# A minibinder for a Thermoprotei thioredoxin domain protein

The target was a thioredoxin domain-containing protein from Thermoprotei, and the sequence used may represent just one of its domains. All structures and changes in binding described here came from computational prediction, with nothing measured at the bench.

Target sequence: MAVSKLLGNVVRVVNAYDRVDVDNPHGIYVYDKDKGKWVLVETRGPPEFRKNGVYVIYFDNIRCPACRVYDIHWFPYVTLIGSSLKDVYFIIVLCEWFARRCRSEAASSTFKKYDIHASPTTVIVGVRDGNVIDKEKVEGVKTMDKLASMIEEFARKNGYTI

Starting binder, 88 residues: DDDDVDDDDLRDVFRAIVKELRKRFNLPENSKFNITLERAYTINGALIFGVKAYNKTTKKTYKVVLIVFREGGIRIVHGLIRPLSSSQ

Backbone model:
Amino acid sequence: MAVSKLLGNVVRVVNAYDRVDVDNPHGIYVYDKDKGKWVLVETRGPPEFRKNGVYVIYFDNIRCPACRVYDIHWFPYVTLIGSSLKDVYFIIVLCEWFARRCRSEAASSTFKKYDIHASPTTVIVGVRDGNVIDKEKVEGVKTMDKLASMIEEFARKNGYTI
Amino acid sequence: DDDDVDDDDLRDVFRAIVKELRKRFNLPENSKFNITLERAYTINGALIFGVKAYNKTTKKTYKVVLIVFREGGIRIVHGLIRPLSSSQ
């Protein structure tokens, strides 16, 4: 599935990666479930959500040791469990020192839009008929089990079948 | 290459999976599972196993994700167990 079906403001697809680590370019990465890859996209500003569903956004600060611990839970969760969930989509916003040392204007503006001051931070957004119907922001490392339960509870609370 | 796990280590991981499934679902000690390794890789020094476990008696399949550390032997941190629908 093309990332343009998920986000309404994609300018271009830059590259695709098996994972997103500290050596990756700063930017916005969308998980492509069909290819099993993280697609680096260029957007005009923060993501604009097109498809109905649950968007799970990991704000990744490459200098933060806690983000490196969270990676051990986040990536296996997404690739092994999250990838088979219906209408649940995964995004990473990667910068250094939040918006302050970010080489991607789109990623920097996304950190600002969601008022991200701690890392890792996970934001869960529910989208229905072009509208954000709910949003939850959770700071700190989450184990795979906690990440799964947060997403499942958010989806059930908002009437998504995942 | 993408993992540094020998056959004895993998056997230990599979035994741990079966033991945890039996415990979590109150299954008899002789319950039989078919275990399929779907993916193994490394993240930040942790070894990750993604596994499908099929219970031959109940006909139920489980997705199991394990985080494994190899410090002084195999130390397993159980990540996630979820039932799957019957479609494969």
């Amino acid at each position: 599935m093309a990332v343009s079906k998920l986000l309404g403001n994609v300018v271009r697809v830059v590259n695709a990666y098996d994972r997103v680590d500290v050596d990756n370019p700063h930017g916005i990465y969308v998980y492509d479930k069909d290819k099993g890859k993280w697609v680096l996209v260029e957007t005009r500003g923060p993501p604009e959500f097109r498809k109905n569903g649950v968007y799970v956004i990991y704000f990744d600060n490459i200098r933060c040791p806690a983000c490196r611990v969270y990676d051990i839970h986040w990536f296996p969760y997404v690739t092994l469990i999250g990838s088979s969930l219906k209408d649940v989509y995964f995004i990473i916003v990667l910068c250094e020192w939040f918006a302050r040392r970010c080489r991607s204007e789109a990623a920097s503006s996304t950190f600002k839009k969601y008022d991200i001051h701690a890392s890792p931070t996970t934001v869960i957004v529910g989208v229905r008929d072009g509208n954000v119907i709910d949003k939850e922001k959770v700071e700190g490392v989450k184990t795979m089990d906690k990440l799964a339960s947060m997403i499942e509870e958010f989806a059930r609370k908002n009437g998504y079948t995942i | 290459d993408d993992d540094d796990v020998d056959d004895d280590d993998l056997r230990d991981v599979f035994r741990a999976i079966v033991k945890e499934l039996r415990k979590r679902f109150n299954l008899p000690e002789n319950s039989k599972f078919n275990i399929t390794l779907e993916r193994a890789y490394t993240i930040n020094g942790a070894l990750i196993f993604g596994v499908k476990a099929y219970n031959k008696t109940t006909k139920k399949t489980y997705k199991v994700v394990l985080i494994v550390f190899r410090e002084g032997g195999i130390r397993i941190v159980h990540g996630l167990i979820r039932p799957l629908s019957s479609s494969q």

The site lay across two helical stretches of the target, one from Arg68 to Ser84 and the other from Met144 to Glu152. It mixed hydrophobic residues, including Ile72, Pro76, Leu80, Ile81 and Met144, with acidic ones such as Asp145 and Glu152. The binder faced it with four β-strands. Each round mutated the template, meaning the best design up to that point, and was compared with it.

## The first strand and target Pro76

Round 1 introduced Ile43Leu, and predicted binding improved. On the binder's first strand, the isoleucine had rested against target Asp71, Ile72 and Pro76, whereas the leucine lay against Phe75 and Pro76. Leucine branches farther from the backbone, which may have let it reach a more hydrophobic patch. Elsewhere, binder His78 gained contact with target Thr143, and binder Tyr41 lost its hydrogen bond to target Thr79. This variant became the template.

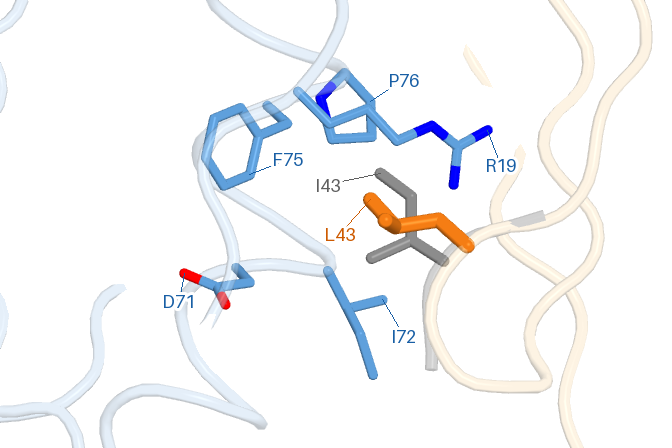
Ile43Leu near target Ile72, Phe75 and Pro76, with the old side chain in gray, the new one in orange and target residues in blue. Throughout, dashed lines are the polar contacts of just the one model drawn; some don't hold up in repeat predictions, and the text doesn't count them.

## The third and fourth strands around target Met144

In round 2, Leu80Thr made the modelled interaction much weaker. Binder Leu80, on the fourth strand, had touched target Tyr77, Met144, Asp145 and Ala148. With threonine there, the binder could not be placed reliably on the target. A hydroxyl group and a branch close to the backbone may both have been awkward on this largely nonpolar surface. The template was retained.

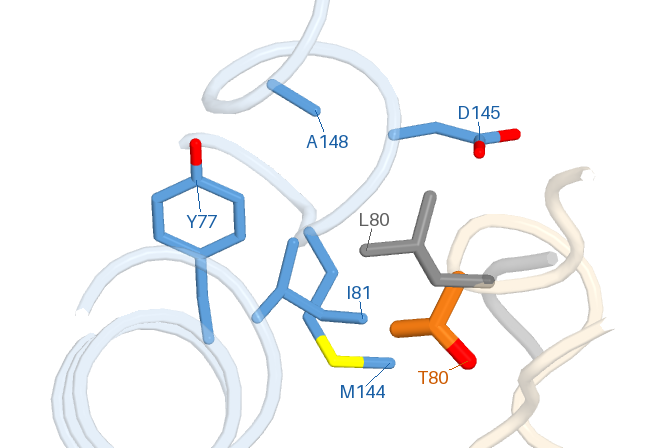
Leu80Thr, laid onto the earlier design's pose, beside target Tyr77, Met144, Asp145 and Ala148.

Round 3 combined Arg24Lys, Val65Ala, Gly79Ser and Leu80Ala, and the result was predicted to bind more tightly. Ala65, on the third strand, kept the valine's contacts with target Leu80, Ile81 and Met144. Binder Ala80 still met target Tyr77 and Met144, though no longer Asp145 or Ala148. Ser79 only grazed target Met144 and Asp145, as the glycine had, and Lys24 on the binder's helix lost the arginine's faint contact with target Asp145.

Binder Arg82 also changed partners, giving up a salt bridge with target Glu152 to lie against Ser84 and Leu85 and hydrogen-bond to Ser84. Contacts from binder Leu43 to target Phe75 and from binder Lys63 to target Leu80 disappeared. Smaller side chains might have let the sheet settle differently, but this round alone could not assign credit. All four mutations were carried forward.

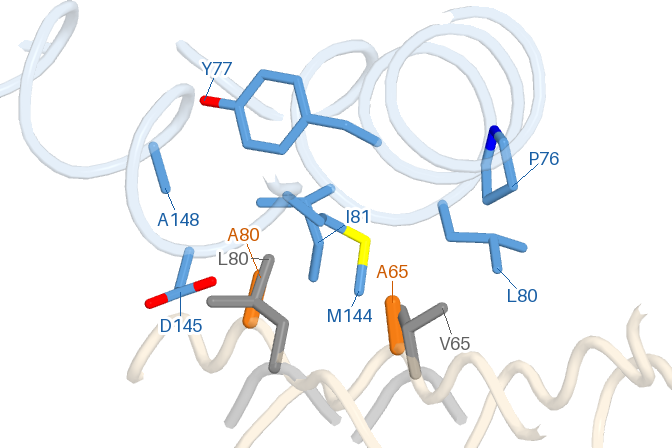
Leu80Ala and Val65Ala facing target Tyr77, Leu80, Ile81 and Met144.

Round 4 restored the valine with Ala65Val, and predicted binding was sharply reduced. Valine touched the same target residues as alanine, Leu80, Ile81 and Met144, but binder Arg82 lost both its hydrogen bond and its packing with target Ser84. The extra methyl groups probably held the sheet away from its preferred position. In this background alanine was strongly favored, and it stayed.

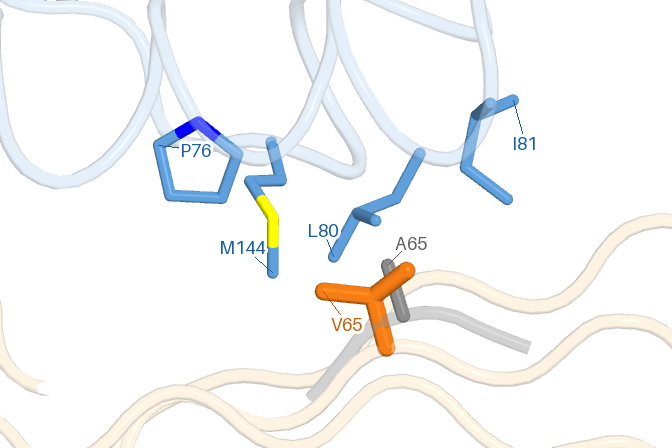
Ala65Val opposite target Leu80, Ile81 and Met144.

## Positions around the hydrophobic center

With Arg39Pro in round 5, the binder was predicted to bind far more weakly. Arg39, on the first strand, had leaned on target Leu80, while proline made no lasting contact. Proline also lacks a backbone amide hydrogen and restricts backbone angles, so it may have distorted the strand. A new hydrogen bond from binder Lys63 to the backbone of target Leu80 did not compensate, and the mutation was dropped.

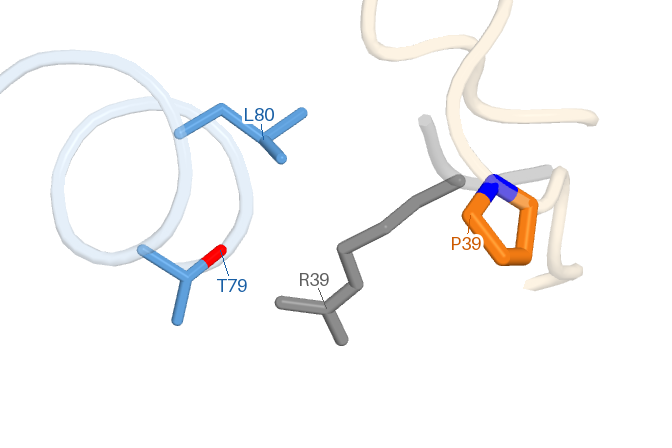
Arg39Pro next to target Thr79 and Leu80.

Arg82Glu, in round 6, greatly weakened the modelled interaction. From the fourth strand, the arginine had lain along target Ile81, Ser84 and Leu85 and hydrogen-bonded to Ser84. Glutamate kept the contacts with Ile81 and Leu85, lost those with Ser84, and brought a negative charge close to target Glu152. Repulsion and the missing hydrogen bond plausibly acted together. Arg82 remained in the template.

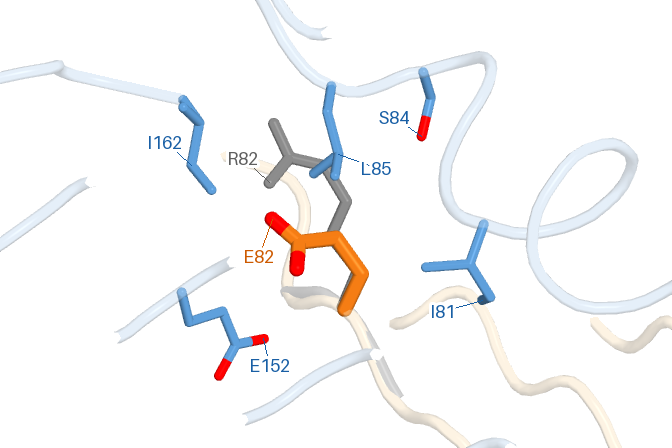
Arg82Glu among target Ile81, Ser84, Leu85 and Glu152.

Round 7 tested Ile48Met, and predicted binding fell steeply. Both side chains reached from the second strand to target Pro76, so the contact changes lay elsewhere. Binder Asn44 left target Ile72 and binder Arg82 left target Ser84, while binder Lys24 gained a salt bridge with target Asp145 and binder Lys63 came to touch target Ser84. The longer, more flexible methionine may have shifted the sheet, whereas the compact, β-branched isoleucine suited both strand and surface. Isoleucine was kept.

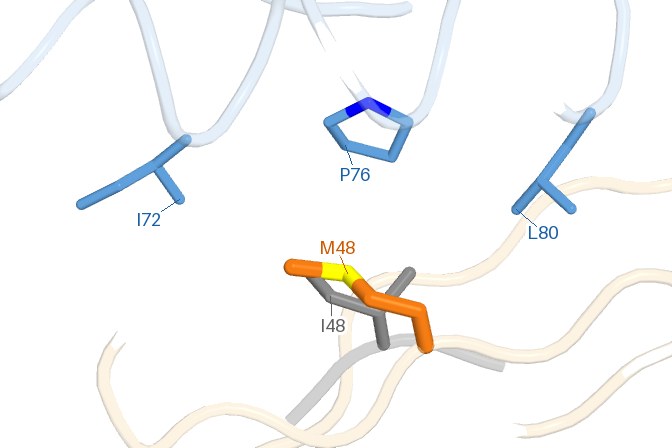
Ile48Met near target Ile72, Pro76 and Leu80.

In round 8, Ala80Leu returned the original residue to this position and produced a much weaker modelled interaction. Leucine added target Ile81 and Ala148 to the alanine's contacts with Tyr77 and Met144, yet binder Arg82 again lost its hold on target Ser84. As at position 65, the bulkier group seemed to act as a spacer. Together with the threonine result, this suggested that position 80 was best served by a side chain both small and nonpolar. The template kept Ala80.

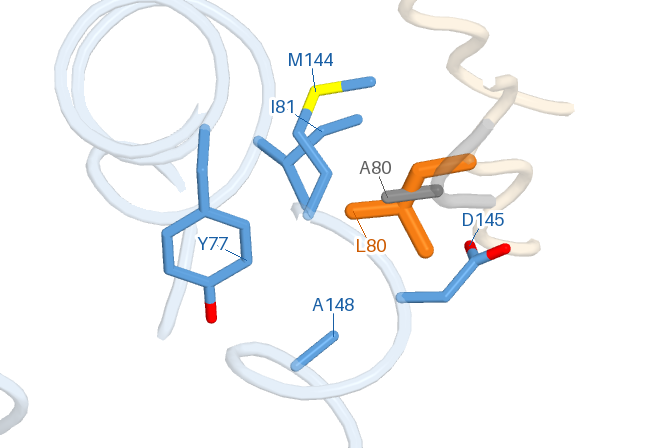
Ala80Leu beside target Tyr77, Ile81, Met144 and Ala148.

## The binder's tail and supporting residues

Ser85Arg, the mutation in round 9, improved predicted binding. Neither residue made a persistent target contact from this loop near the binder's C-terminus, and binder Arg82 lost its packing against target Ser84, though it still hydrogen-bonded there. The contacts did not explain the gain. Longer-range attraction to the target's acidic residues was one untested possibility. Arg85 entered the template.

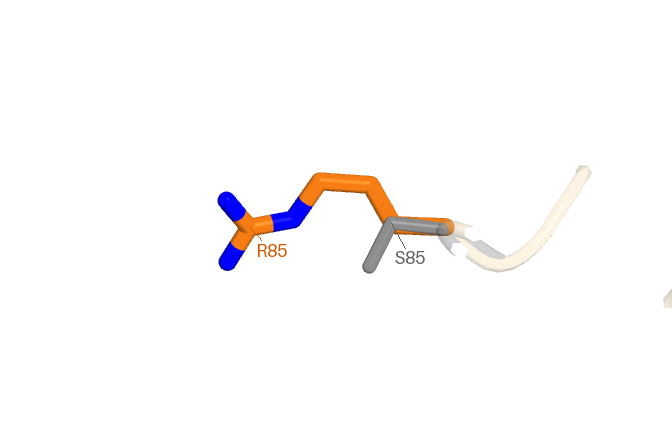
Ser85Arg, with no target residue close enough to be drawn.

Round 10 made Ile81Val, and the variant was predicted to bind more weakly. Binder Ile81, on the fourth strand, had only brushed target Glu152, and valine had no consistent contact. So marginal an interaction offered little explanation, although the lost methyl group might have mattered within the binder itself. The mutation was discarded.

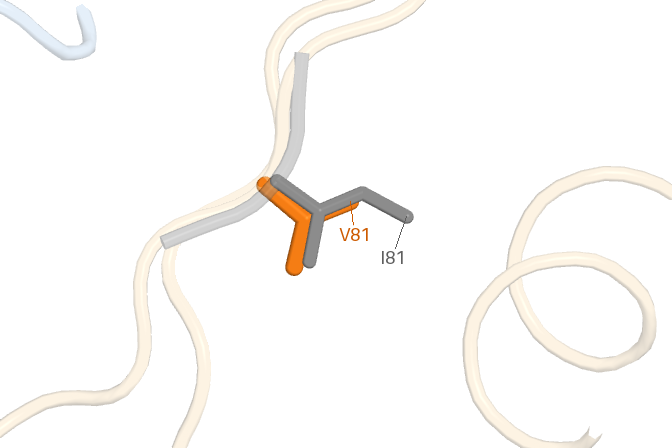
Ile81Val, with no target residue within drawing range.

Predicted binding was reduced by Leu21Ala in round 11. This position on the binder's helix made no regular contact with the target as either residue. The leucine may have helped pack the helix against the sheet and so steadied the binding face indirectly. Leu21 was retained.

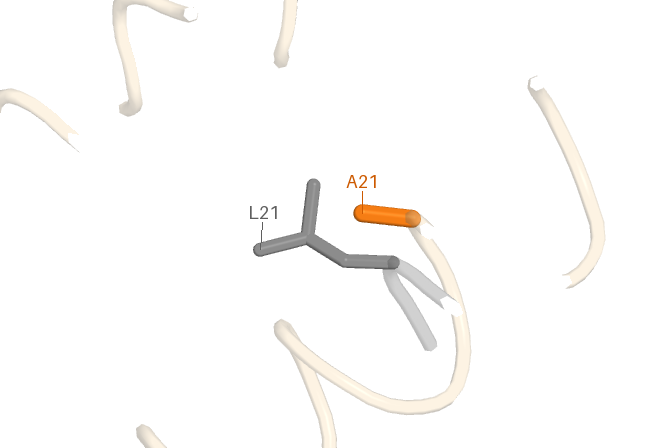
Leu21Ala, shown without target residues because none lay close enough.

## The strands beside target His73

Round 12 brought Ile67Leu, which left predicted binding essentially unchanged. On the third strand, leucine preserved the isoleucine's contacts with target Ile72, His73 and Met144 but not with Pro76. Meanwhile, binder Ser79 formed a backbone-to-backbone hydrogen bond with target Asp145. The position appeared to accept either hydrophobic isomer, and with no clear gain the template kept Ile67.

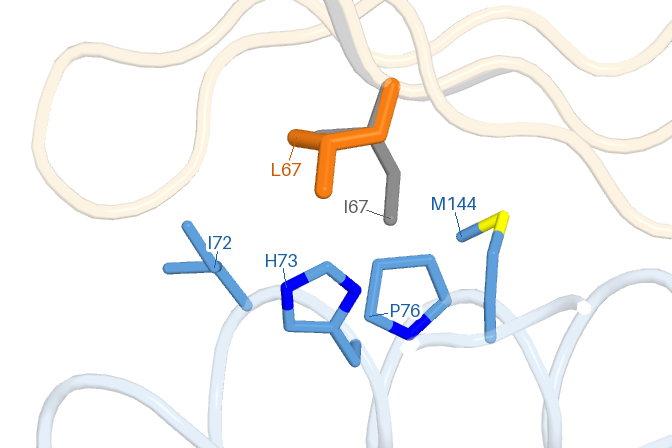
Ile67Leu among target Ile72, His73, Pro76 and Met144.

The modelled interaction got weaker with His78Ser in round 13. The histidine, on the fourth strand, had rested against target His73 and Thr143. Serine instead hydrogen-bonded to the backbone of target Met144 and Asp145, and to the Asp145 side chain. Binder Ile67 also lost target Pro76, and binder Arg82 lost its hydrogen bond to the backbone of target Ser84. The ring's packing was apparently worth more than the new polar bonds, which would have had to compete with water. His78 stayed.

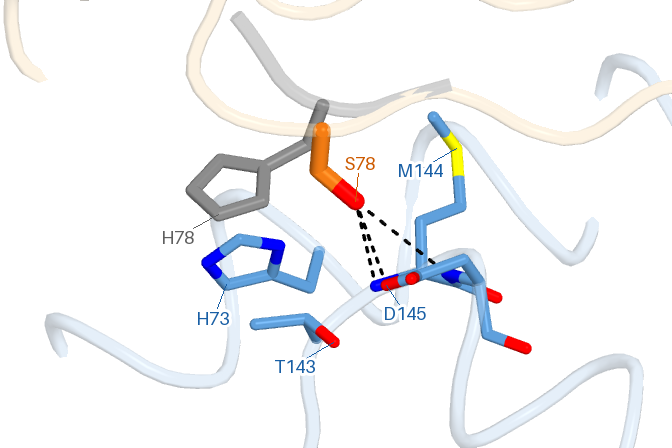
His78Ser near target His73, Thr143, Met144 and Asp145.

## The sheet near target Leu80

Round 14 combined Arg39Ile, Leu66Tyr, Ile81Arg and Arg82Leu, and predicted binding was drastically reduced. No dependable bound arrangement emerged, so only the old contacts could be examined. Binder Arg39 had lightly touched target Thr79 and Leu80, binder Leu66 had skimmed target Met144, and binder Ile81 had brushed target Glu152. Binder Arg82 had lain against target Ile81 and Leu85, hydrogen-bonding to the Ser84 side chain and the backbone of Ser84 and Ile162. A leucine side chain could not supply those bonds, making it a reasonable suspect, but any of the four mutations could have contributed. None was kept.

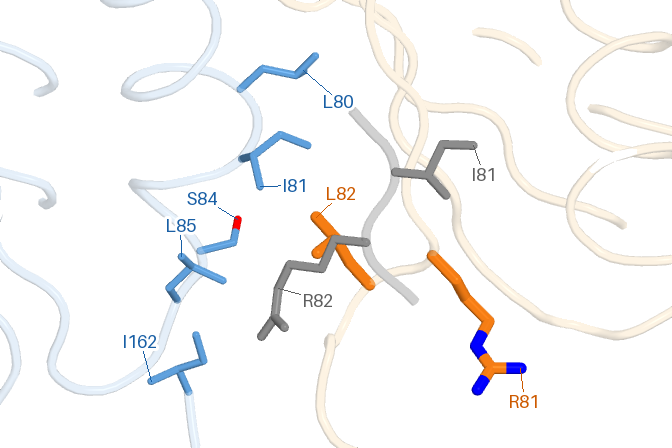
Arg82Leu and Ile81Arg with target Leu80, Ile81, Ser84, Leu85 and Ile162.

In round 15, Phe49Arg gave a binder predicted to bind more weakly. Both residues, on the second strand, made only glancing contact with target Leu80, but binder Arg82 lost its hydrogen bond to the backbone of target Ser84. Replacing an aromatic ring with a charged chain may have disturbed the binder's own packing. The template was left as it was.

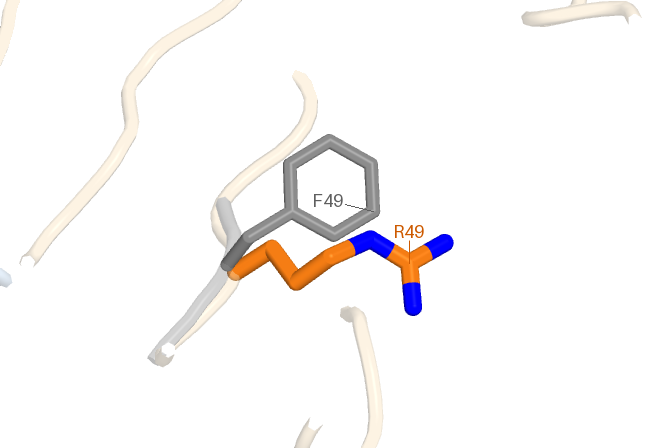
Phe49Arg, with no target residue near enough to appear.

## The complex

The best design overall was the template from round 9, carrying Arg24Lys, Ile43Leu, Val65Ala, Gly79Ser, Leu80Ala and Ser85Arg. It was predicted to bind much more tightly than the starting binder, and its interface was modelled with confidence.

Final binder: DDDDVDDDDLRDVFRAIVKELRKKFNLPENSKFNITLERAYTLNGALIFGVKAYNKTTKKTYKVALIVFREGGIRIVHSAIRPLRSSQ

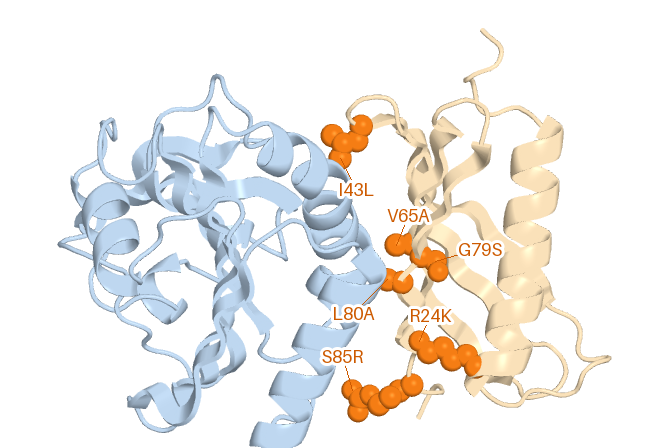
The whole final complex, with the target in pale blue, the binder in pale orange and side chains that differ from the start as orange spheres.

## What the target wants from a binder

The predictions favored a close-fitting, mostly hydrophobic sheet. They preferred alanine at binder positions 65 and 80, facing the target's Leu80, Ile81 and Met144 patch, and Leu43 and Ile48 over target Pro76. Isoleucine or leucine served at binder position 67, beside target Ile72, His73 and Met144, with binder Asn44 also touching Ile72. At the edges, they favored the His78 ring against target His73 and Thr143, and Arg82 hydrogen-bonding to target Ser84 and Ile162. Binder Leu21, Phe49, Ile81 and Arg85 were also preferred, despite little or no direct contact.

The predictions argued against extra bulk at binder positions 65 and 80, threonine at 80, methionine at 48, proline at 39, serine at 78, and a negative charge at 82 near target Glu152. Added contacts did not reliably improve predicted binding, and several weaker variants shared a loosened link between binder Arg82 and target Ser84.